Client: One phenylalanine stands out in this site, an aromatic ring on a strand right beside an aspartate. It belongs to a bacterial DUF4143 domain-containing protein, and the binder is an 86-residue minibinder.

Target: MCHFLSDVEGYKTDLHFLRDVEGREVDFLVTENRRPWFAVEVKAGSKEVSKNLTYFGQRLEIPFRYQVVSEKDVDIRKDTVRIISLDRFLVSLV

Starting binder: NIFSESDEELRKIFKSMDLKGKIKFLIYFAIFARNAIYYDPEGVELMIRVAKVLLELVKDFPPSQRKALIAYLERLLSLLEKKAAQ

Modelled complex:
């Protein structure tokens, strides 16, 4: 007999680094109650979609995939990745 | 927990980072602050302290980003302080 709302009511947000044995990296995976929520890769530019973000996003079934860039006024979608300026990304977290 | 360092240590750590590292640190902070607001009220006072330090350090970002980052941090600080008063 347990509170079916116990720990689930508190939803735990965890932050992970993604790296596989081949050295592919993504800066952050954020999980909620151990389920993938969103991933973030910080890049200087928006010219190309992060291959690592696409790779891990598909493999781990990550619903939201952000490439955060230092360029101003960027918010575009390429494939399954949202390429977005830092300030706009931060506003989306609040 | 990096945010448990003293203000002086946080400034030292932040200033030692390149721009990419500073951006990652800010995103990392934003995630923890949001978690404190919604899920961990015991962390709220710590996040208030760190937000105030980060407001001092916004000048280390490119000039084009500073106004937006200040606005974000001030809004976040307001939410944290409101939560602390509950």
């Amino acid at each position: 007999m347990c509170h079916f709302l116990s720990d689930v009511e508190g939803y735990k947000t965890d932050l992970h680094f993604l790296r596989d044995v081949e050295g592919r990296e993504v800066d952050f995976l954020v999980t909620e109650n151990r389920r993938p929520w969103f991933a973030v890769e910080v890049k200087a530019g928006s010219k190309e979609v992060s291959k690592n973000l696409t790779y891990f996003g598909q493999r781990l079934e990550i619903p939201f995939r952000y490439q955060v860039v230092s360029e101003k006024d960027v918010d575009i979608r390429k494939d399954t990745v949202r390429i977005i300026s830092l300030d706009r990304f931060l506003v989306s977290l609040v | 927990n990096i945010f448990s360092e003293s203000d002086e240590e946080l400034r030292k750590i932040f200033k030692s980072m390149d721009l990419k590292g500073k951006i990652k640190f800010l995103i990392y902070f934003a995630i923890f602050a949001r978690n404190a607001i919604y899920y961990d009220p015991e962390g709220v006072e710590l996040m208030i302290r760190v937000a105030k330090v980060l407001l001092e350090l916004v000048k280390d970002f490119p000039p084009s980003q500073r106004k937006a980052l200040i606005a974000y941090l001030e809004r976040l600080l307001s939410l944290l302080e409101k939560k602390a008063a509950q």

Consultant: That is target F28, next to D27. The binder's second helix lies across these strands, and its fourth meets the target's C-terminal helix. All structures and binding outcomes here are computed estimates, with nothing measured. Every swap is in the binder, and each candidate is built on and compared with the best design so far.

Client: What does I27V+I31M+Q65L do?

Consultant: The predicted effect is strongly negative. In helix 2, the shorter V27 loses target V68 and L86, while M31 adds target L15 and L93. In helix 4, L65 cannot keep glutamine's hydrogen bond to the target's S70 backbone. No single swap can be blamed.

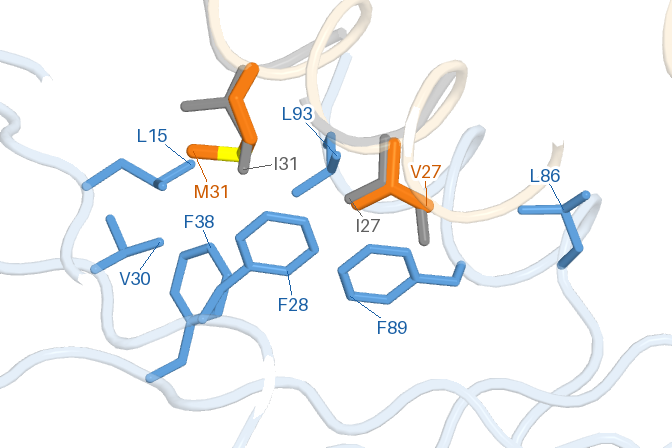
I27V and I31M near target F28, V30 and F38, with old side chains gray, new ones orange and target residues blue. Throughout, dashed lines are the polar contacts of just the one model drawn; the text follows the consensus of the predictions, so the two can differ.

Client: And L69M+Y72N, in helix 4?

Consultant: Its predicted effect is negative. M69 extends from target L86 to D87 and L90. N72 hydrogen-bonds to the target's D87 backbone but loses V94. A small amide may cover this hydrophobic patch less well than a ring.

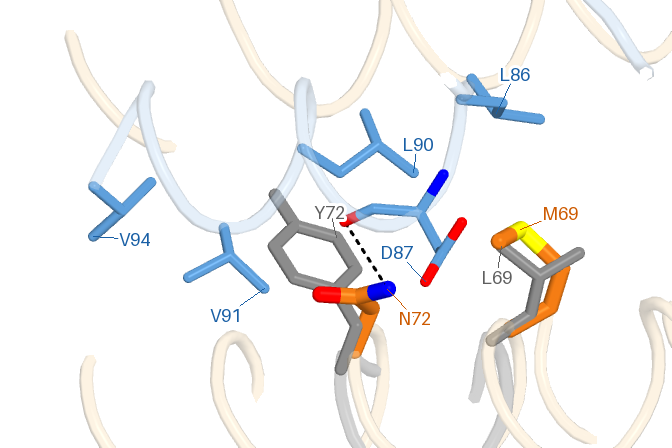
Y72N and L69M beside target L86, D87, L90 and V94.

Client: What about Y72M+L79N?

Consultant: That has a large negative predicted effect. M72 keeps target L90 and trades V94 for V91, while position 79 only grazes V94 either way. The lost ring may matter, as may putting a polar residue in leucine's place.

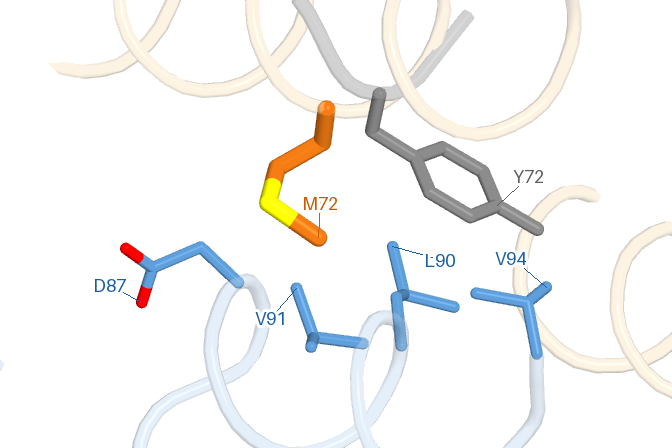
Y72M beside target L90, V91 and V94.

Client: How does Y39G+S78K fare?

Consultant: The predicted effect is neutral. Glycine gives up tyrosine's packing against target Y11 and its hydrogen bond to E32, so those seem dispensable. Position 78 has no stable target contact before or after.

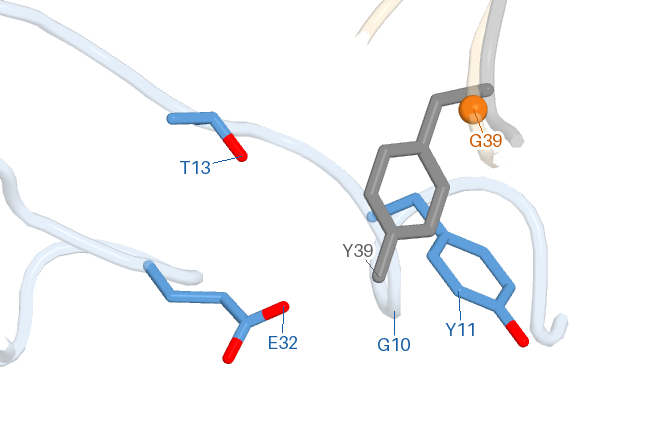
Y39G near target Y11, T13 and E32.

Client: And Y72L+R75S?

Consultant: Strongly negative, by prediction. L72 retains target L90 but not V94, and S75 loses arginine's faint touch on V94. Being hydrophobic may not be enough at 72 without a ring's reach.

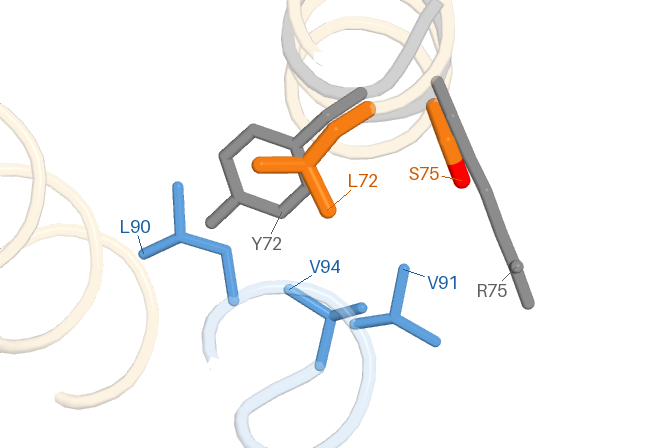
Y72L and R75S near target L90, V91 and V94.

Client: What comes of Q65R+L69M+L79F?

Consultant: A negative predicted effect. R65 preserves the hydrogen bond to the target's S70 backbone, M69 stays against L86, and F79 moves from the edge of V94 to target L5 and S6. Binder L26 loses target L90, but the contacts offer no clear cause.

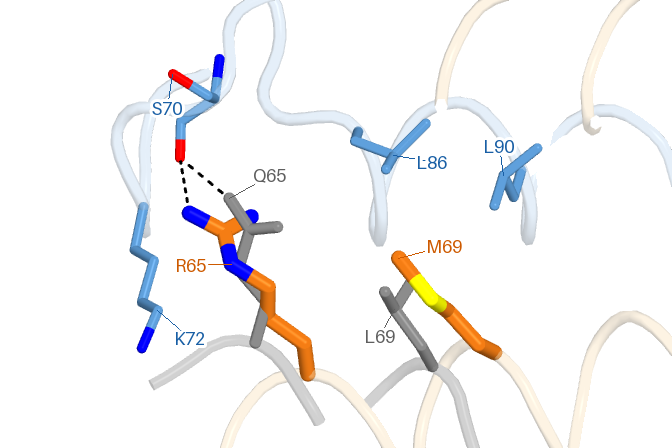
Q65R and L69M near target S70, K72 and L86.

Client: Suppose helix 2 takes R34H+N35M.

Consultant: The predicted effect is positive, and both swaps carry forward. H34 exchanges arginine's hydrogen bond to the target's L93 backbone for packing against L93 and V94. M35 rests on target V8 and T13, where asparagine only brushed T13. Added nonpolar contact plausibly helps.

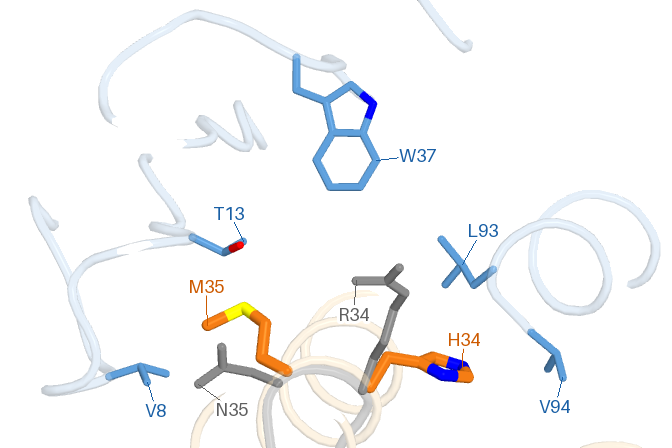
R34H and N35M near target V8, T13, L93 and V94.

Client: On that background, Y28E+Q65L?

Consultant: Positive in the prediction, so this becomes the best design so far. E28 still lies against target L15 and F28, presumably through its methylene groups, but loses F17. L65 drops the hydrogen bond to target S70 and skims S70, L86 and D87. These contacts don't explain the gain.

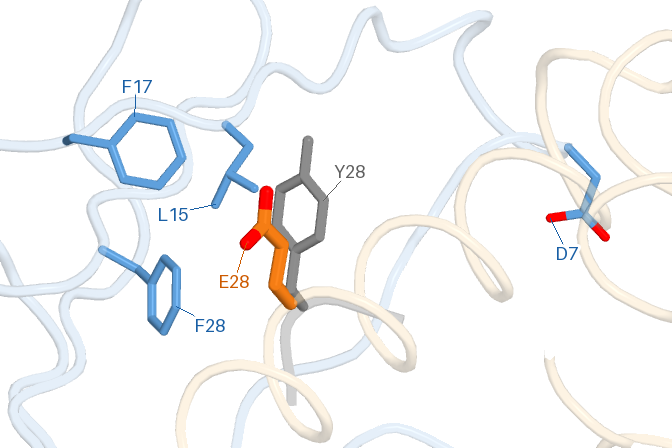
Y28E beside target L15, F17 and F28.

Client: What happens with K24I+Y39L?

Consultant: The predicted effect is heavily negative. Isoleucine loses lysine's salt bridge to target D27 and its contact with F28, while L39 only skims target Y11 and T13. Since glycine was tolerated at 39, I suspect the missing lysine.

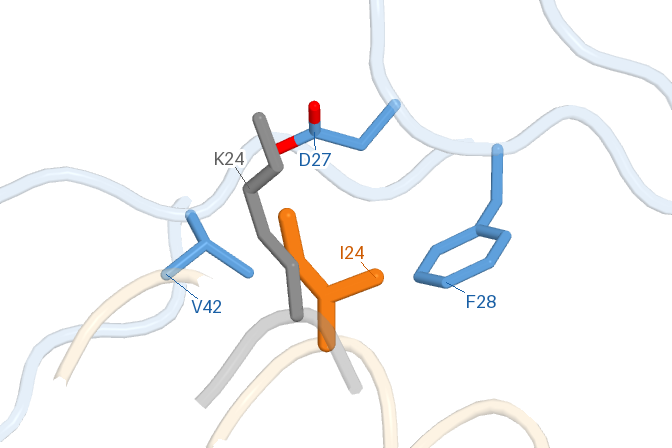
K24I beside target D27, F28 and V42.

Client: How about A30G+Y39H+S64E?

Consultant: Here the predicted effect is positive, and all three are kept. Position 30 still just brushes target L90 and L93, H39 keeps Y11 but loses T13, and E64 has looser contact with target K72 than serine did. The benefit may be indirect: binder H34 gains a hydrogen bond to the target's L93 backbone, Y38 reaches V94, and L69 reaches D87.

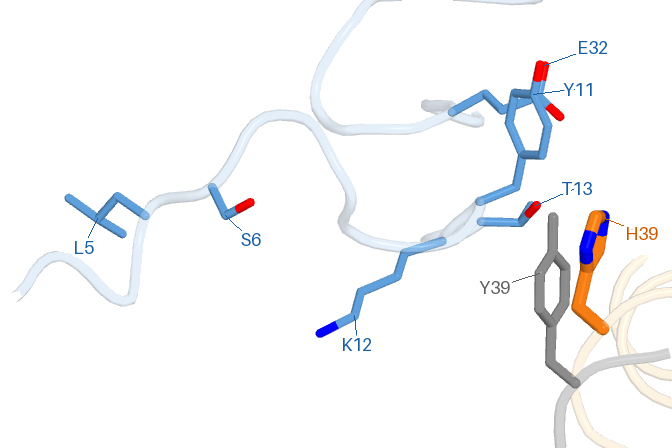
Y39H near target Y11, T13 and E32.

Client: And V50A+L57A, in helix 3?

Consultant: The predicted effect is neutral. Neither position has a lasting contact with the target, before or after trimming.

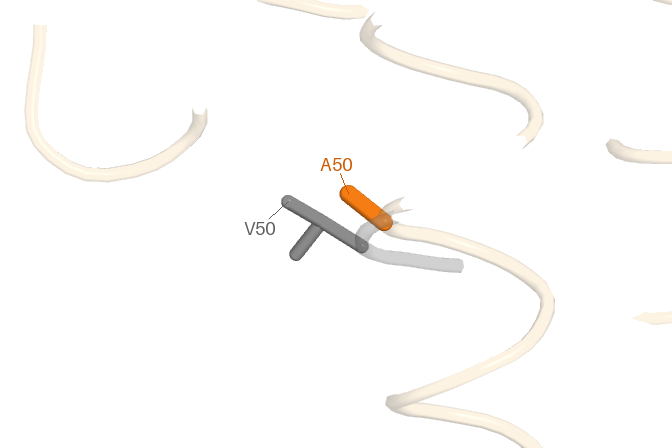
V50A, with no target residue close enough to draw.

Client: What does K24N+A68I give?

Consultant: A strongly negative predicted effect. N24 hydrogen-bonds to target D27 in place of the salt bridge and loses V42, while I68 meets D87 as alanine did. The binder shifts, and its I27 loses target V40 and V68. Binder K20 now pairs with D27, apparently without compensating.

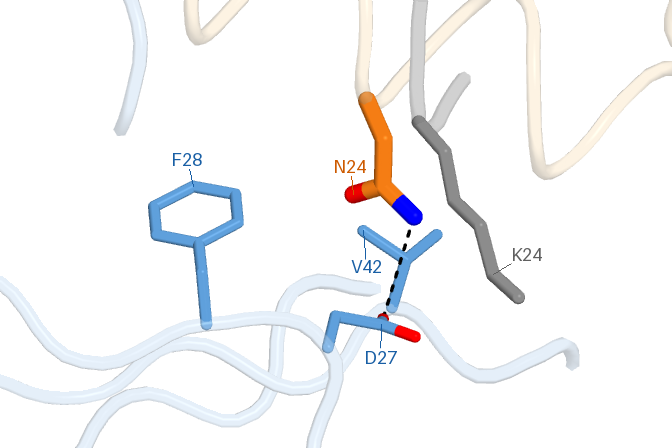
K24N beside target D27, F28 and V42.

Client: And I27V+M35N?

Consultant: Essentially no predicted effect. V27 loses target V68 and L86, though binder L26 picks up L86. N35 swaps packing on target T13 for a hydrogen bond to S6. Valine can thus be tolerated at 27, and methionine looks optional at 35.

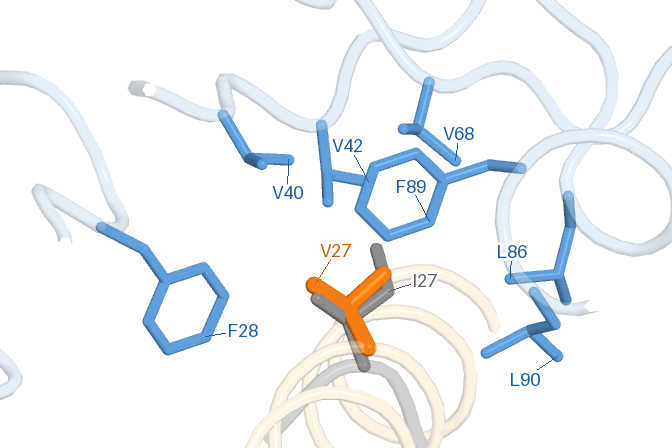
I27V among target F28, V40, V68, L86 and F89.

Client: What about F61L+L69F?

Consultant: The predicted effect is sharply negative. In the loop, L61 loses phenylalanine's slight contact with target L86. F69 keeps L86 and trades D87 for L90. The binder moves, and its I27 loses target V40 and V68, so the bulkier ring may disturb the fit.

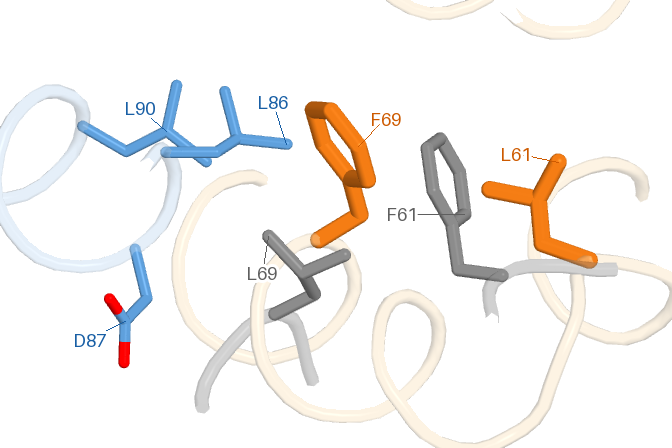
L69F and F61L near target L86, D87 and L90.

Client: And V50A+L57A+S78P?

Consultant: Neutral, as predicted effects go. None of these positions holds a steady target contact. Proline can strain a helix, but no cost is apparent at 78.

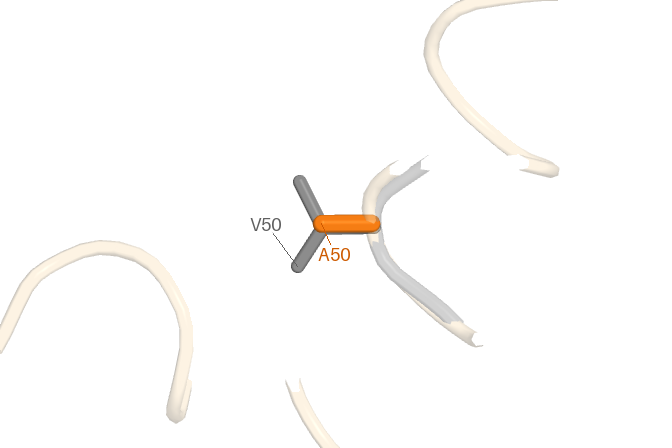
V50A, with no target residue in drawing range.

Client: How does Y72H+L79Y do?

Consultant: Its predicted effect is strongly negative. H72 keeps target L90 but loses V91 and V94, while Y79 touches V94 as leucine did. The smaller, more polar ring seems a poor substitute for tyrosine, although both positions change together.

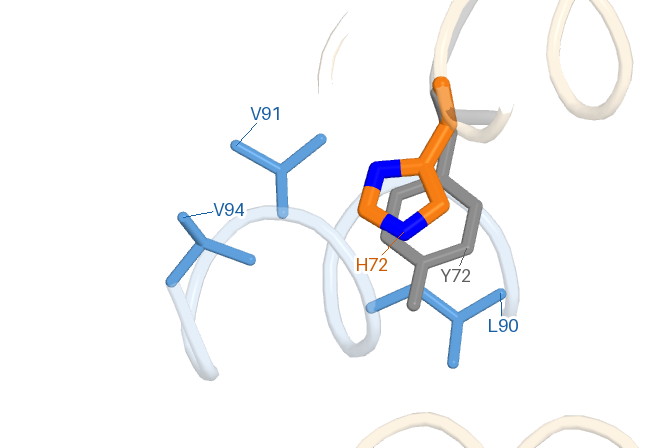
Y72H beside target L90, V91 and V94.

Client: What of V50A+D60S+E64S?

Consultant: The predicted effect is negligible. Positions 50 and 60 stay off the interface, and serine at 64 grazes target K72 as glutamate did. The charge there seems unnecessary.

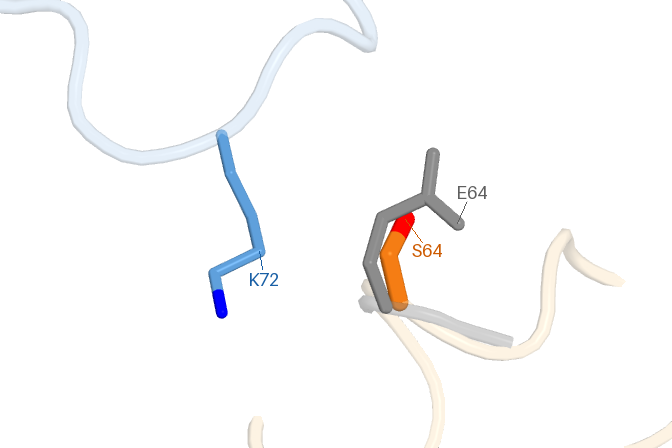
E64S near target K72.

Client: And K24N+E28G+A68E?

Consultant: A large negative effect is predicted. N24 again replaces the salt bridge to target D27 with a hydrogen bond. G28 loses target F28 and most contact with L15. E68 forms a salt bridge with target K72, and binder K20 with D27 and E41, but these apparently cannot offset the losses.

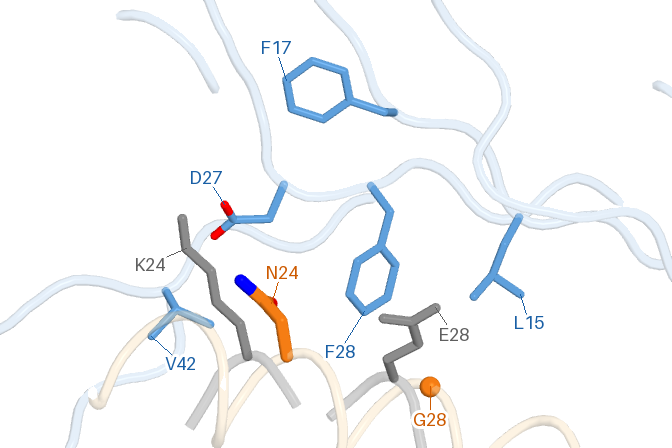
K24N and E28G near target L15, D27, F28 and V42.

Client: What about K20V+H39E?

Consultant: That is negative in predicted effect. V20 keeps target V42, and E39 leaves Y11 to lie against K12 and T13, hydrogen-bonding to the latter. Meanwhile binder I27 loses target V40 and V68, and L26 loses L90. Polar gains at the edge may not repay a looser center.

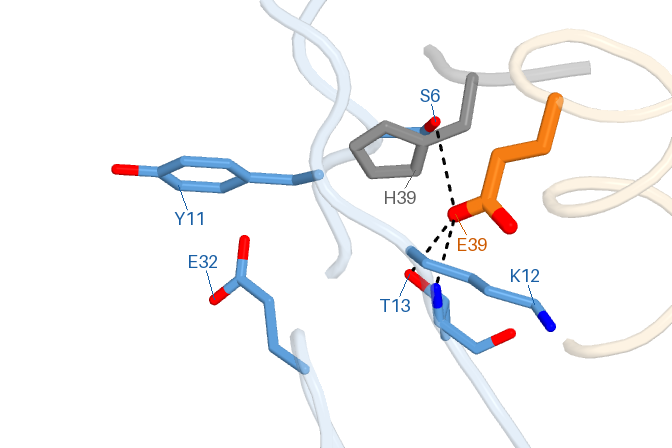
H39E near target Y11, K12 and T13.

Client: Which design comes out best overall?

Consultant: The one combining R34H+N35M, Y28E+Q65L and A30G+Y39H+S64E. Its predicted binding is far better than the start's, and its modelled interface is confident.

Final binder: NIFSESDEELRKIFKSMDLKGKIKFLIEFGIFAHMAIYHDPEGVELMIRVAKVLLELVKDFPPELRKALIAYLERLLSLLEKKAAQ

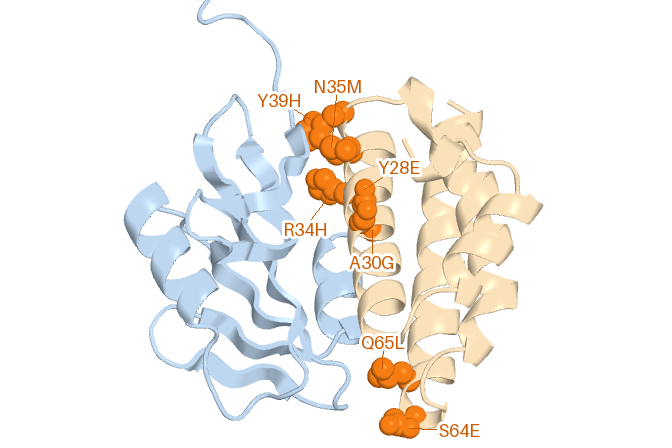
The whole final complex, with the target pale blue, the binder pale orange and side chains that differ from the start as orange spheres.

Client: So what does this target want from a binder?

Consultant: The predictions favor a hydrophobic center with a positive charge beside it. On helix 2, binder I23, L26, I27 and I31 cover a surface that includes target F28, V30, F38, V42, L86 and L90, while K24 lies across F28 and pairs with D27. On helix 4, they favor leucine at 69 against target L86, and tyrosine at 72 across L90, V91 and V94.

Around these, the best design sets binder H34 by target L93, E28 against L15 and F28, and L65 by S70, though each arrives with other swaps and none earns sole credit. Binder positions 35, 39 and 64 look more forgiving, and 50, 57, 60 and 78 tolerate the swaps tried.

The predictions argue against replacing binder K24, L69 or Y72: every candidate that does so fares worse, always with other swaps alongside. They also give no reason to trade central packing for extra hydrogen bonds or salt bridges at the rim.